Substitutions in a nanobody designed against a Dps-family protein

The starting design was a 113-residue nanobody modelled against a mostly helical surface of a DNA-binding ferritin-like protein (Dps family) from Micromonosporaceae. Every structure here, like every gain, loss or unchanged result, was a computational estimate rather than a measurement.

Target sequence: MGIQDIVEGKKQWRAHVARVKALPPDYQIVYKEMQKYLFKVGPIDLADGRLLPEIVDFFEEGVASGKGVLELIGKDVAAFCDDLIKDTRTYADVYQESISANPGTAEK

Starting nanobody: EVQLVESGGGVVQPGGSLRLSCVASRISIRLSVIAWYRQTPGNQRDWLATIKGIGTKNYADSVKGRFTVSRDNAKNTVYLQMNSLRPEDTALYYCRDERLDYWGQGTLVTVSS

The predicted pose of the binder on its target:
Amino acid sequence: MGIQDIVEGKKQWRAHVARVKALPPDYQIVYKEMQKYLFKVGPIDLADGRLLPEIVDFFEEGVASGKGVLELIGKDVAAFCDDLIKDTRTYADVYQESISANPGTAEK
Amino acid sequence: EVQLVESGGGVVQPGGSLRLSCVASRISIRLSVIAWYRQTPGNQRDWLATIKGIGTKNYADSVKGRFTVSRDNAKNTVYLQMNSLRPEDTALYYCRDERLDYWGQGTLVTVSS
Repeated sequence: MGIQDIVEGKKQWRAHVARVKALPPDYQIVYKEMQKYLFKVGPIDLADGRLLPEIVDFFEEGVASGKGVLELIGKDVAAFCDDLIKDTRTYADVYQESISANPGTAEK
Repeated sequence: EVQLVESGGGVVQPGGSLRLSCVASRISIRLSVIAWYRQTPGNQRDWLATIKGIGTKNYADSVKGRFTVSRDNAKNTVYLQMNSLRPEDTALYYCRDERLDYWGQGTLVTVSS
């Protein structure tokens, strides 16, 4: 992970924050609750940077469909988050699969 | 806009099997609830199966034991495995995103002897 990757990560994060701020207030409140919950639990998908943008993608579609946030995801925000991460592989699982898929010459 | 595209329909004999696919664009299906419906001419769309949450699956009594819904998040695809097909299963099959209220265009299944 080089300096260029750190700079690019800061740009992507600022763009992400801007997308969240553009959501209606009810969506922003739920997003912040979800973010707090997911950071506390610490799923592997959070570490690879894909989960939070996927949530915003889905919320933007919910807004475009004319739905309120609880109409979209249900009243139990924690249950929604748990469903998102239940099928998530652990960081160790991803590493083990990488070793198994490249058992010989490609890995150093 | 979200698109759902069904495929895998065709003509089969009674007792046969088919696997339908529903591929979603622009959103990850793990964030949503995907259901399968079917429709015959002149009738309302009938709910068949739903997959949601931690992989919770629900089925209409008419297909329970014969149809299985499943999900592949990496391919952003939901499947409907249909076994022991009967002539009354002949219909246009749709997938629907239950949270966003989007429908696919449908794939035709014909079960005939």

Numbering runs sequentially along each chain, without an antibody scheme. The binder gathered Ile27, Leu31 and Ser32 of CDR1 and Arg99 and Leu100 of CDR3 around target Phe58. Polar contacts bordered this patch: binder Arg30 formed salt bridges with target Asp45 and Glu54, binder Asp101 paired with target Lys67, and binder Tyr102 hydrogen-bonded to target Glu61 and Ser65. Each step was made from, and compared with, the best design so far, called the reference.

1. The first step put aspartate in place of Ser28, isoleucine in place of Leu31 and isoleucine in place of Gly53. Ser28 had hydrogen-bonded to target Glu54, Leu31 had rested against target Glu54, Ile55, Phe58, Phe80 and Leu84, and Gly53 in CDR2 had grazed target Asp83. The combination was predicted to be highly unfavorable for binding. No reliable pose emerged, so repulsion between Asp28 and target Glu54 was only one possible cause.

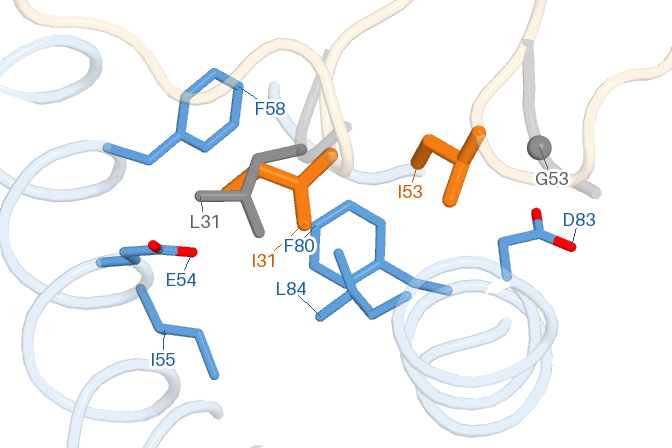
Isoleucine in place of Leu31 and Gly53, overlaid on the earlier pose near target Phe58 and Asp83, with old side chains gray, new ones orange and target residues blue. Throughout, dashed lines are the polar contacts of just the one model drawn; only those that persist from model to model count as bonds in the text.

2. Asparagine went in place of Ser28 and lysine in place of Arg30. Both old CDR1 residues had engaged target Glu54, and the arginine also reached target Asp45. The model estimated that the pair sharply diminished binding. Although lysine preserved the positive charge, the variant could not be placed with confidence, leaving no contacts to explain the loss.

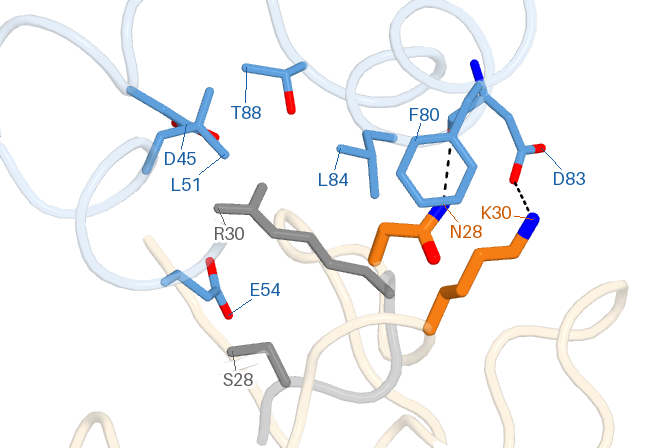
Lysine in place of Arg30 and asparagine in place of Ser28, with target Asp45 and Glu54.

3. This step put alanine in place of Ser28, the hydrogen-bond partner of target Glu54, and valine in place of Leu31, which lay in the hydrophobic patch. With these substitutions, the binder was predicted to end up binding about as well as before, and the reference stayed. Ala28 still touched target Glu54, while Val31 no longer reached target Ile55 or Phe80. A new hydrogen bond from binder Arg99 to the backbone of target Leu72 may have offset the losses.

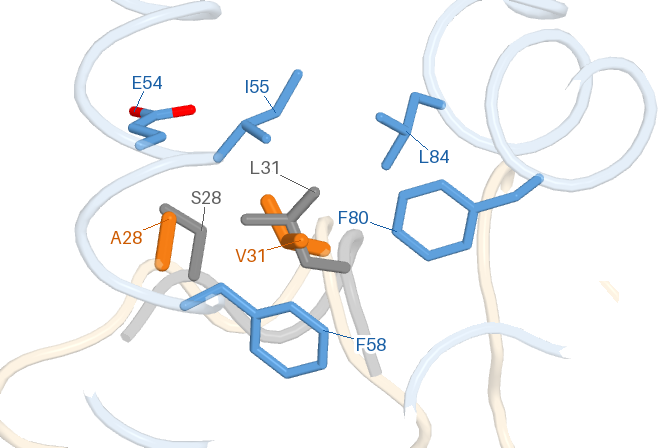
Valine in place of Leu31 and alanine in place of Ser28, with target Glu54, Phe58 and Leu84.

4. Glycine went in place of Ile54, a CDR2 residue that had leaned on target Lys86. In this variant, predicted recognition of the target was better, and it became the reference. The backbones of Gly54 and Gly53 now hydrogen-bonded to target Asp83, and binder Thr56 to target Lys86. Binder Arg26 gained a salt bridge with target Glu61, while binder Tyr102 lost its bond there. Removing the branched side chain probably let the loop approach closely enough to use its backbone.

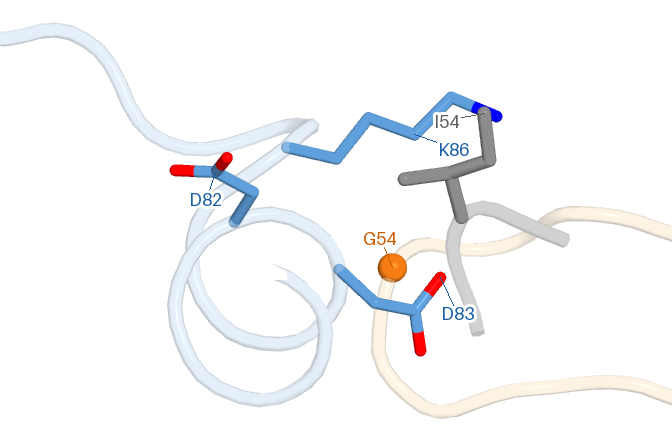
Glycine in place of Ile54, with target Asp82, Asp83 and Lys86.

5. Next came valine in place of Arg30 and arginine in place of Tyr102. Arg30 had bridged to target Asp45 and Glu54 and touched Leu84, while Tyr102 had hydrogen-bonded to target Ser65. Taken together, the substitutions appeared to favor binding in the model, and both were carried forward. Val30 kept only the contact with target Leu84. Arg102 kept the bond to target Ser65 and added a salt bridge with Glu61, and the binder's Gly54 backbone traded a bond to target Asp83 for one to Asp87. The new charge pair may have helped, but neither substitution was tested alone.

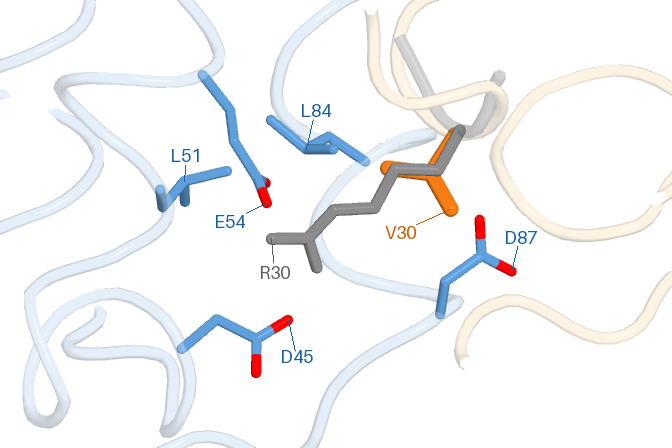
Valine in place of Arg30, with target Asp45, Glu54 and Leu84.

6. Phenylalanine went in place of Leu31, which had contacted target Glu54, Ile55, Phe58, Phe80 and Leu84. The substitution was computed to be neutral for binding and was not kept. The ring retained those partners and reached target Leu51, but binder Ser32 lost touch with target Phe58. The patch apparently had room for a larger hydrophobic group without rewarding it.

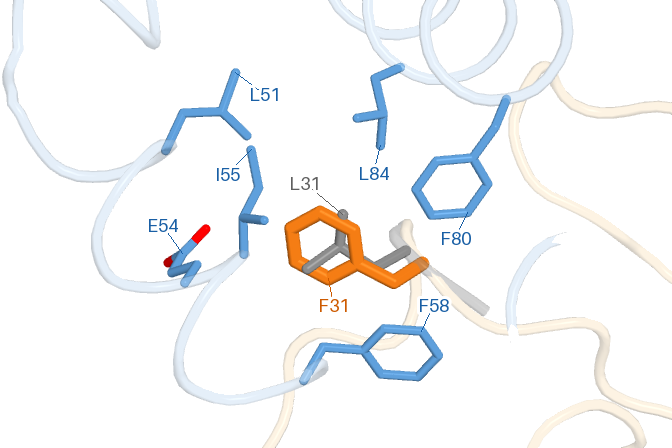
Phenylalanine in place of Leu31, with target Leu51, Ile55, Phe58 and Phe80.

7. Phenylalanine in place of Leu31 returned, with methionine in place of Ser32 and aspartate in place of Asn58. Leu31 and Ser32 had both touched target Phe58, whereas Asn58 in CDR2 had no lasting partner. This time the binder ended up with better predicted binding, and the variant became the reference. Phe31 lay against target Glu54, Ile55, Phe58 and Leu84, but neither Met32 nor Asp58 held a contact. Binder Ile27 reached target Asp57, and the backbone of framework Val2 bonded to target Glu61. Since phenylalanine alone had been neutral, the gain presumably needed at least one companion, perhaps acting indirectly.

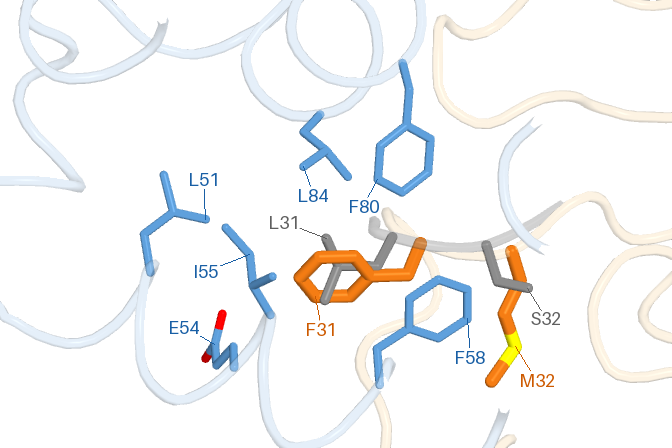
Phenylalanine in place of Leu31 and methionine in place of Ser32, with target Ile55, Phe58 and Leu84.

8. Glycine went in place of Ile27, which had lain across target Asp57, Phe58 and Glu61. In the glycine variant, modelled recognition of the target was much poorer. Position 27 lost its contacts, and binder Arg99 and Leu100 also came away from target Phe58. The isoleucine therefore seemed both to cover the aromatic ring and to support CDR3 packing against it.

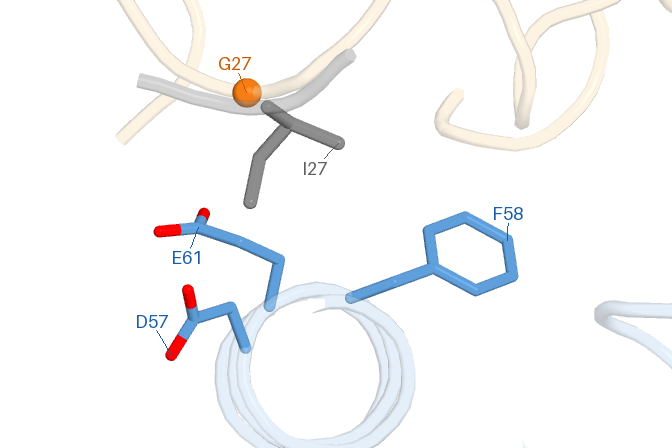
Glycine in place of Ile27, with target Asp57, Phe58 and Glu61.

9. CDR3 received leucine in place of Arg99 and tyrosine in place of Leu100. Arg99 had rested on target Phe58 and Phe80, and Leu100 on target Phe58, Glu61 and Leu72. Taken as a pair, they appeared to disfavor binding strongly in the prediction. The pose shifted, with Leu99 against target Phe58, Lys67 and Leu72, and Tyr100 hydrogen-bonded to the backbone of target Gly62. Binder Val2 and Arg26 lost hold of target Glu61, suggesting that the new residues fitted only at the expense of existing contacts.

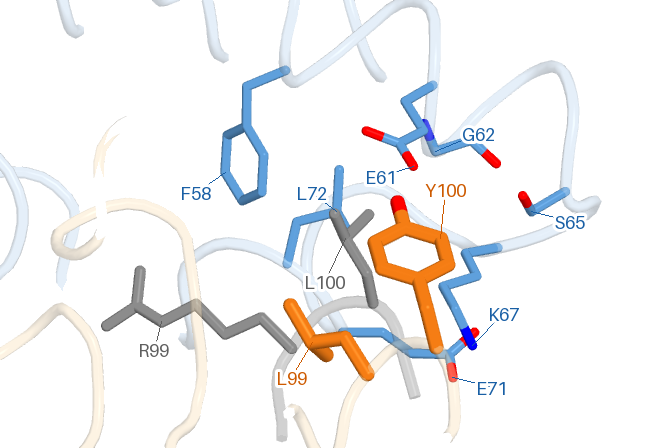
Tyrosine in place of Leu100 and leucine in place of Arg99, with target Phe58, Gly62, Lys67 and Leu72.

10. Lysine went in place of Gly54, whose backbone had bonded to target Lys86, and valine in place of Leu100, the neighbor of target Phe58, Glu61 and Leu72. The pair was predicted to be very unfavorable for binding. Lys54 kept its backbone bond and added contact with target Asp83, but Val100 touched only target Ser65. Binder Val2, Arg26 and Ile27 all lost interactions with target Glu61. Valine may have been too short for the site, though a cost from lysine could not be excluded.

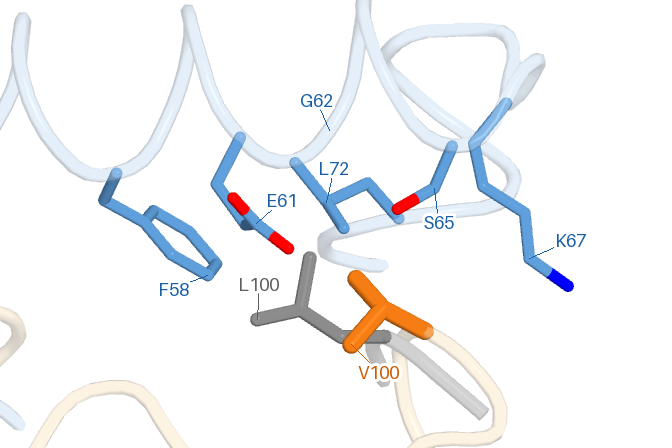
Valine in place of Leu100, with target Phe58, Glu61, Ser65 and Leu72.

11. Lysine in place of Gly54 was then combined with proline in place of Arg99 and phenylalanine in place of Leu100. The glycine had bonded to target Lys86, and both CDR3 residues had covered target Phe58. The model estimated that this set greatly diminished binding. It gave no dependable pose. Proline restricts the backbone and might have distorted CDR3, but its effect was not isolated.

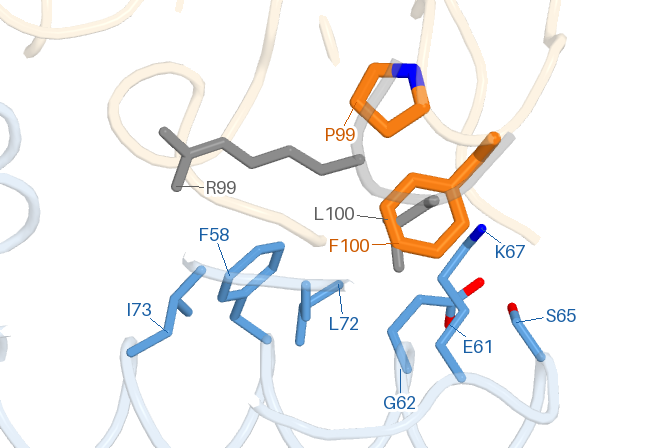
Phenylalanine in place of Leu100 and proline in place of Arg99, with target Phe58, Leu72 and Ile73.

12. Serine went in place of Arg99, which had lain against target Phe58 and Phe80. With serine there, the binder was expected to end up binding worse. Ser99 still touched target Phe58 but not Phe80, and binder Val2 lost its backbone bond to target Glu61. Arginine had formed no salt bridge here, so its value probably lay in a long side chain reaching across the aromatic surface.

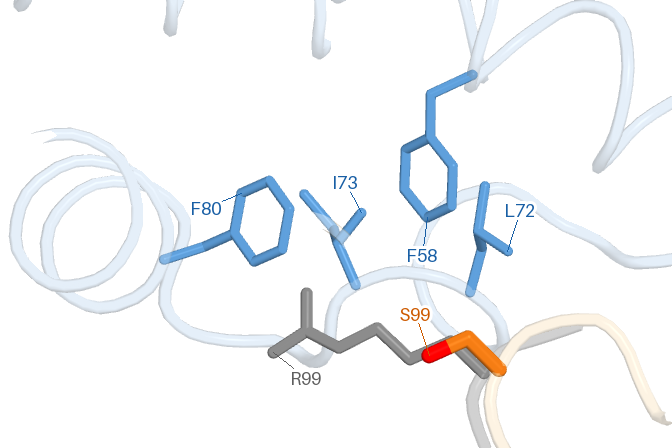
Serine in place of Arg99, with target Phe58 and Phe80.

13. This step put lysine in place of Ile27, serine in place of Gly53 and phenylalanine in place of Leu100. Ile27 and Leu100 had shared target Phe58 and Glu61, while Gly53 had only brushed target Asp83. In this variant, computed recognition of the target was far poorer. Ser53 changed little, and Phe100 spread onto target Gly62, Ser65 and Lys67. However, Lys27 kept only target Glu61, from which binder Val2 and Arg26 detached. Those losses plausibly outweighed the ring's wider contact.

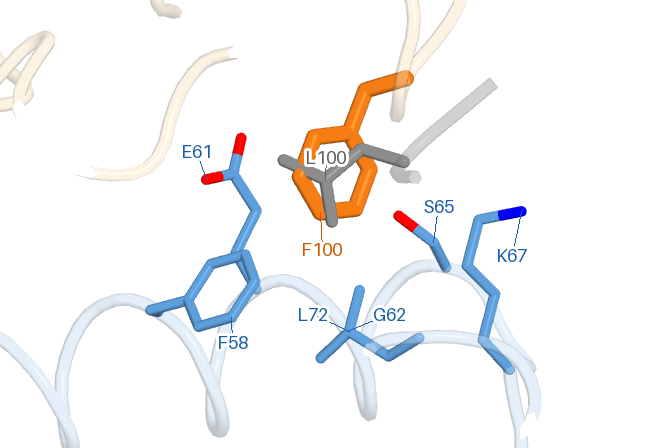
Phenylalanine in place of Leu100, with target Phe58, Gly62, Ser65 and Lys67.

14. Valine went in place of Phe31 and glutamine in place of Asp101. Phe31 had contacted target Glu54, Ile55, Phe58 and Leu84, and Asp101 had formed a salt bridge with target Lys67. Taken together, the substitutions appeared to disfavor modelled binding heavily. Val31 kept the same partners, while Gln101 made only a hydrogen bond to the lysine. Valine had been tolerated in step 3, which cast suspicion on the lost charge, although that was a different background.

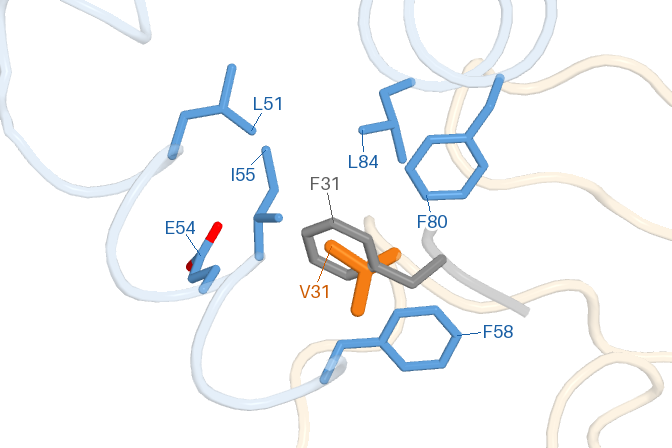
Valine in place of Phe31, with target Glu54, Ile55, Phe58 and Leu84.

15. Lysine went in place of Arg26, the CDR1 salt-bridge partner of target Glu61. The substitution was predicted to be neutral for binding, and arginine stayed. Lys26 preserved the bridge, although binder Val2 lost its backbone bond to the same glutamate. Either positive side chain seemed adequate.

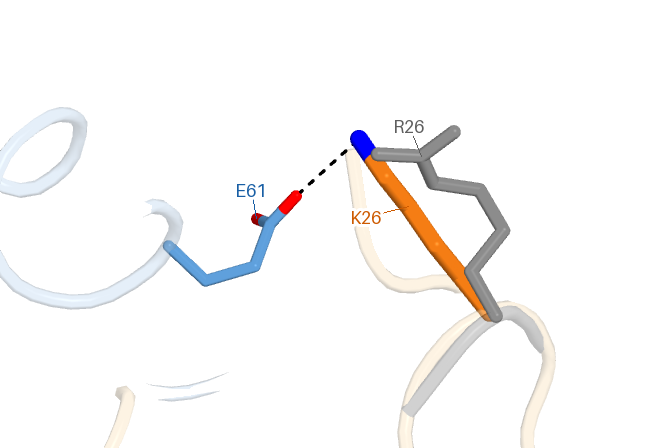
Lysine in place of Arg26, with target Glu61.

16. This step put leucine in place of Ile29, leucine in place of Phe31 and proline in place of Gly54. Ile29 had no persistent target contact, Phe31 had occupied the hydrophobic patch, and Gly54 had bonded to target Lys86. The model estimated that the set diminished binding. Leu29 remained without a partner, and Leu31 regained target Phe80. Pro54 rested against target Lys86 and Asp87 without the backbone hydrogen bond. Since leucine and phenylalanine had been comparable at position 31, a stiffened CDR2 was a plausible but unproven cause.

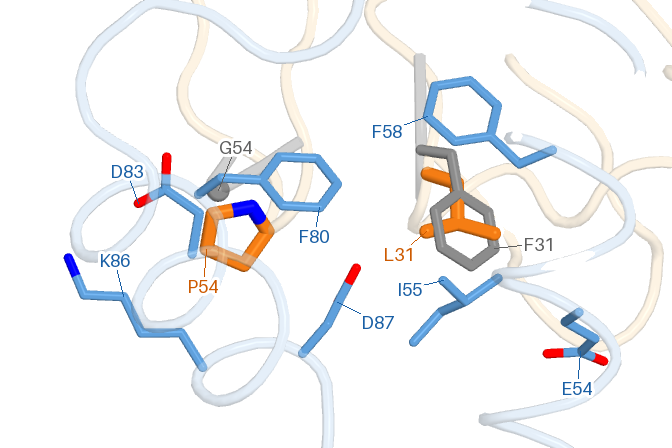
Leucine in place of Phe31 and proline in place of Gly54, with target Phe58, Phe80, Lys86 and Asp87.

The best design overall came from step 7, with a confidently modelled interface and far better predicted binding than the start. It carried valine in place of Arg30, phenylalanine in place of Leu31, methionine in place of Ser32, glycine in place of Ile54, aspartate in place of Asn58 and arginine in place of Tyr102.

Final sequence: EVQLVESGGGVVQPGGSLRLSCVASRISIVFMVIAWYRQTPGNQRDWLATIKGGGTKDYADSVKGRFTVSRDNAKNTVYLQMNSLRPEDTALYYCRDERLDRWGQGTLVTVSS

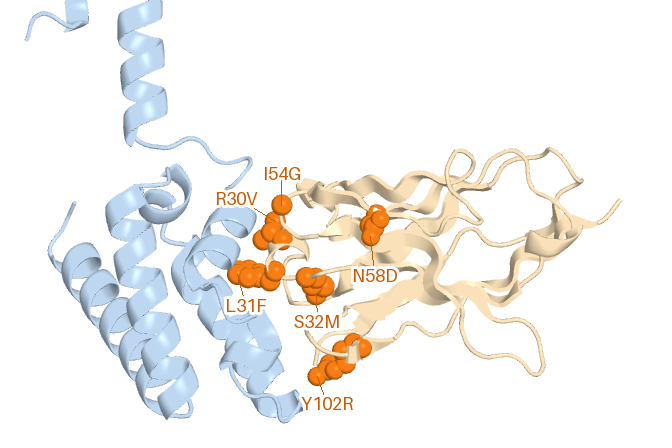
The final complex, with the target pale blue, the binder pale orange and side chains that differ from the start as orange spheres.

The predictions favored a binder that surrounded target Phe58 with isoleucine at 27, a hydrophobic residue such as leucine or phenylalanine at 31, a long arginine at 99 and leucine at 100. At the edges, they favored positive side chains at binder positions 26 and 102 facing target Glu61, aspartate at 101 facing target Lys67, and glycine at 54, where the backbone could hydrogen-bond near target Asp83 and Lys86.

They disfavored cutting binder position 27 or 99 down to a small residue. Combinations that replaced Leu100, removed the charge at 101 or put proline at 54 or 99 also fared poorly, although those substitutions were never isolated. The models gave no reason to add bulk for extra contact alone, especially where it came with losing the hold of binder Val2 and Arg26 on target Glu61.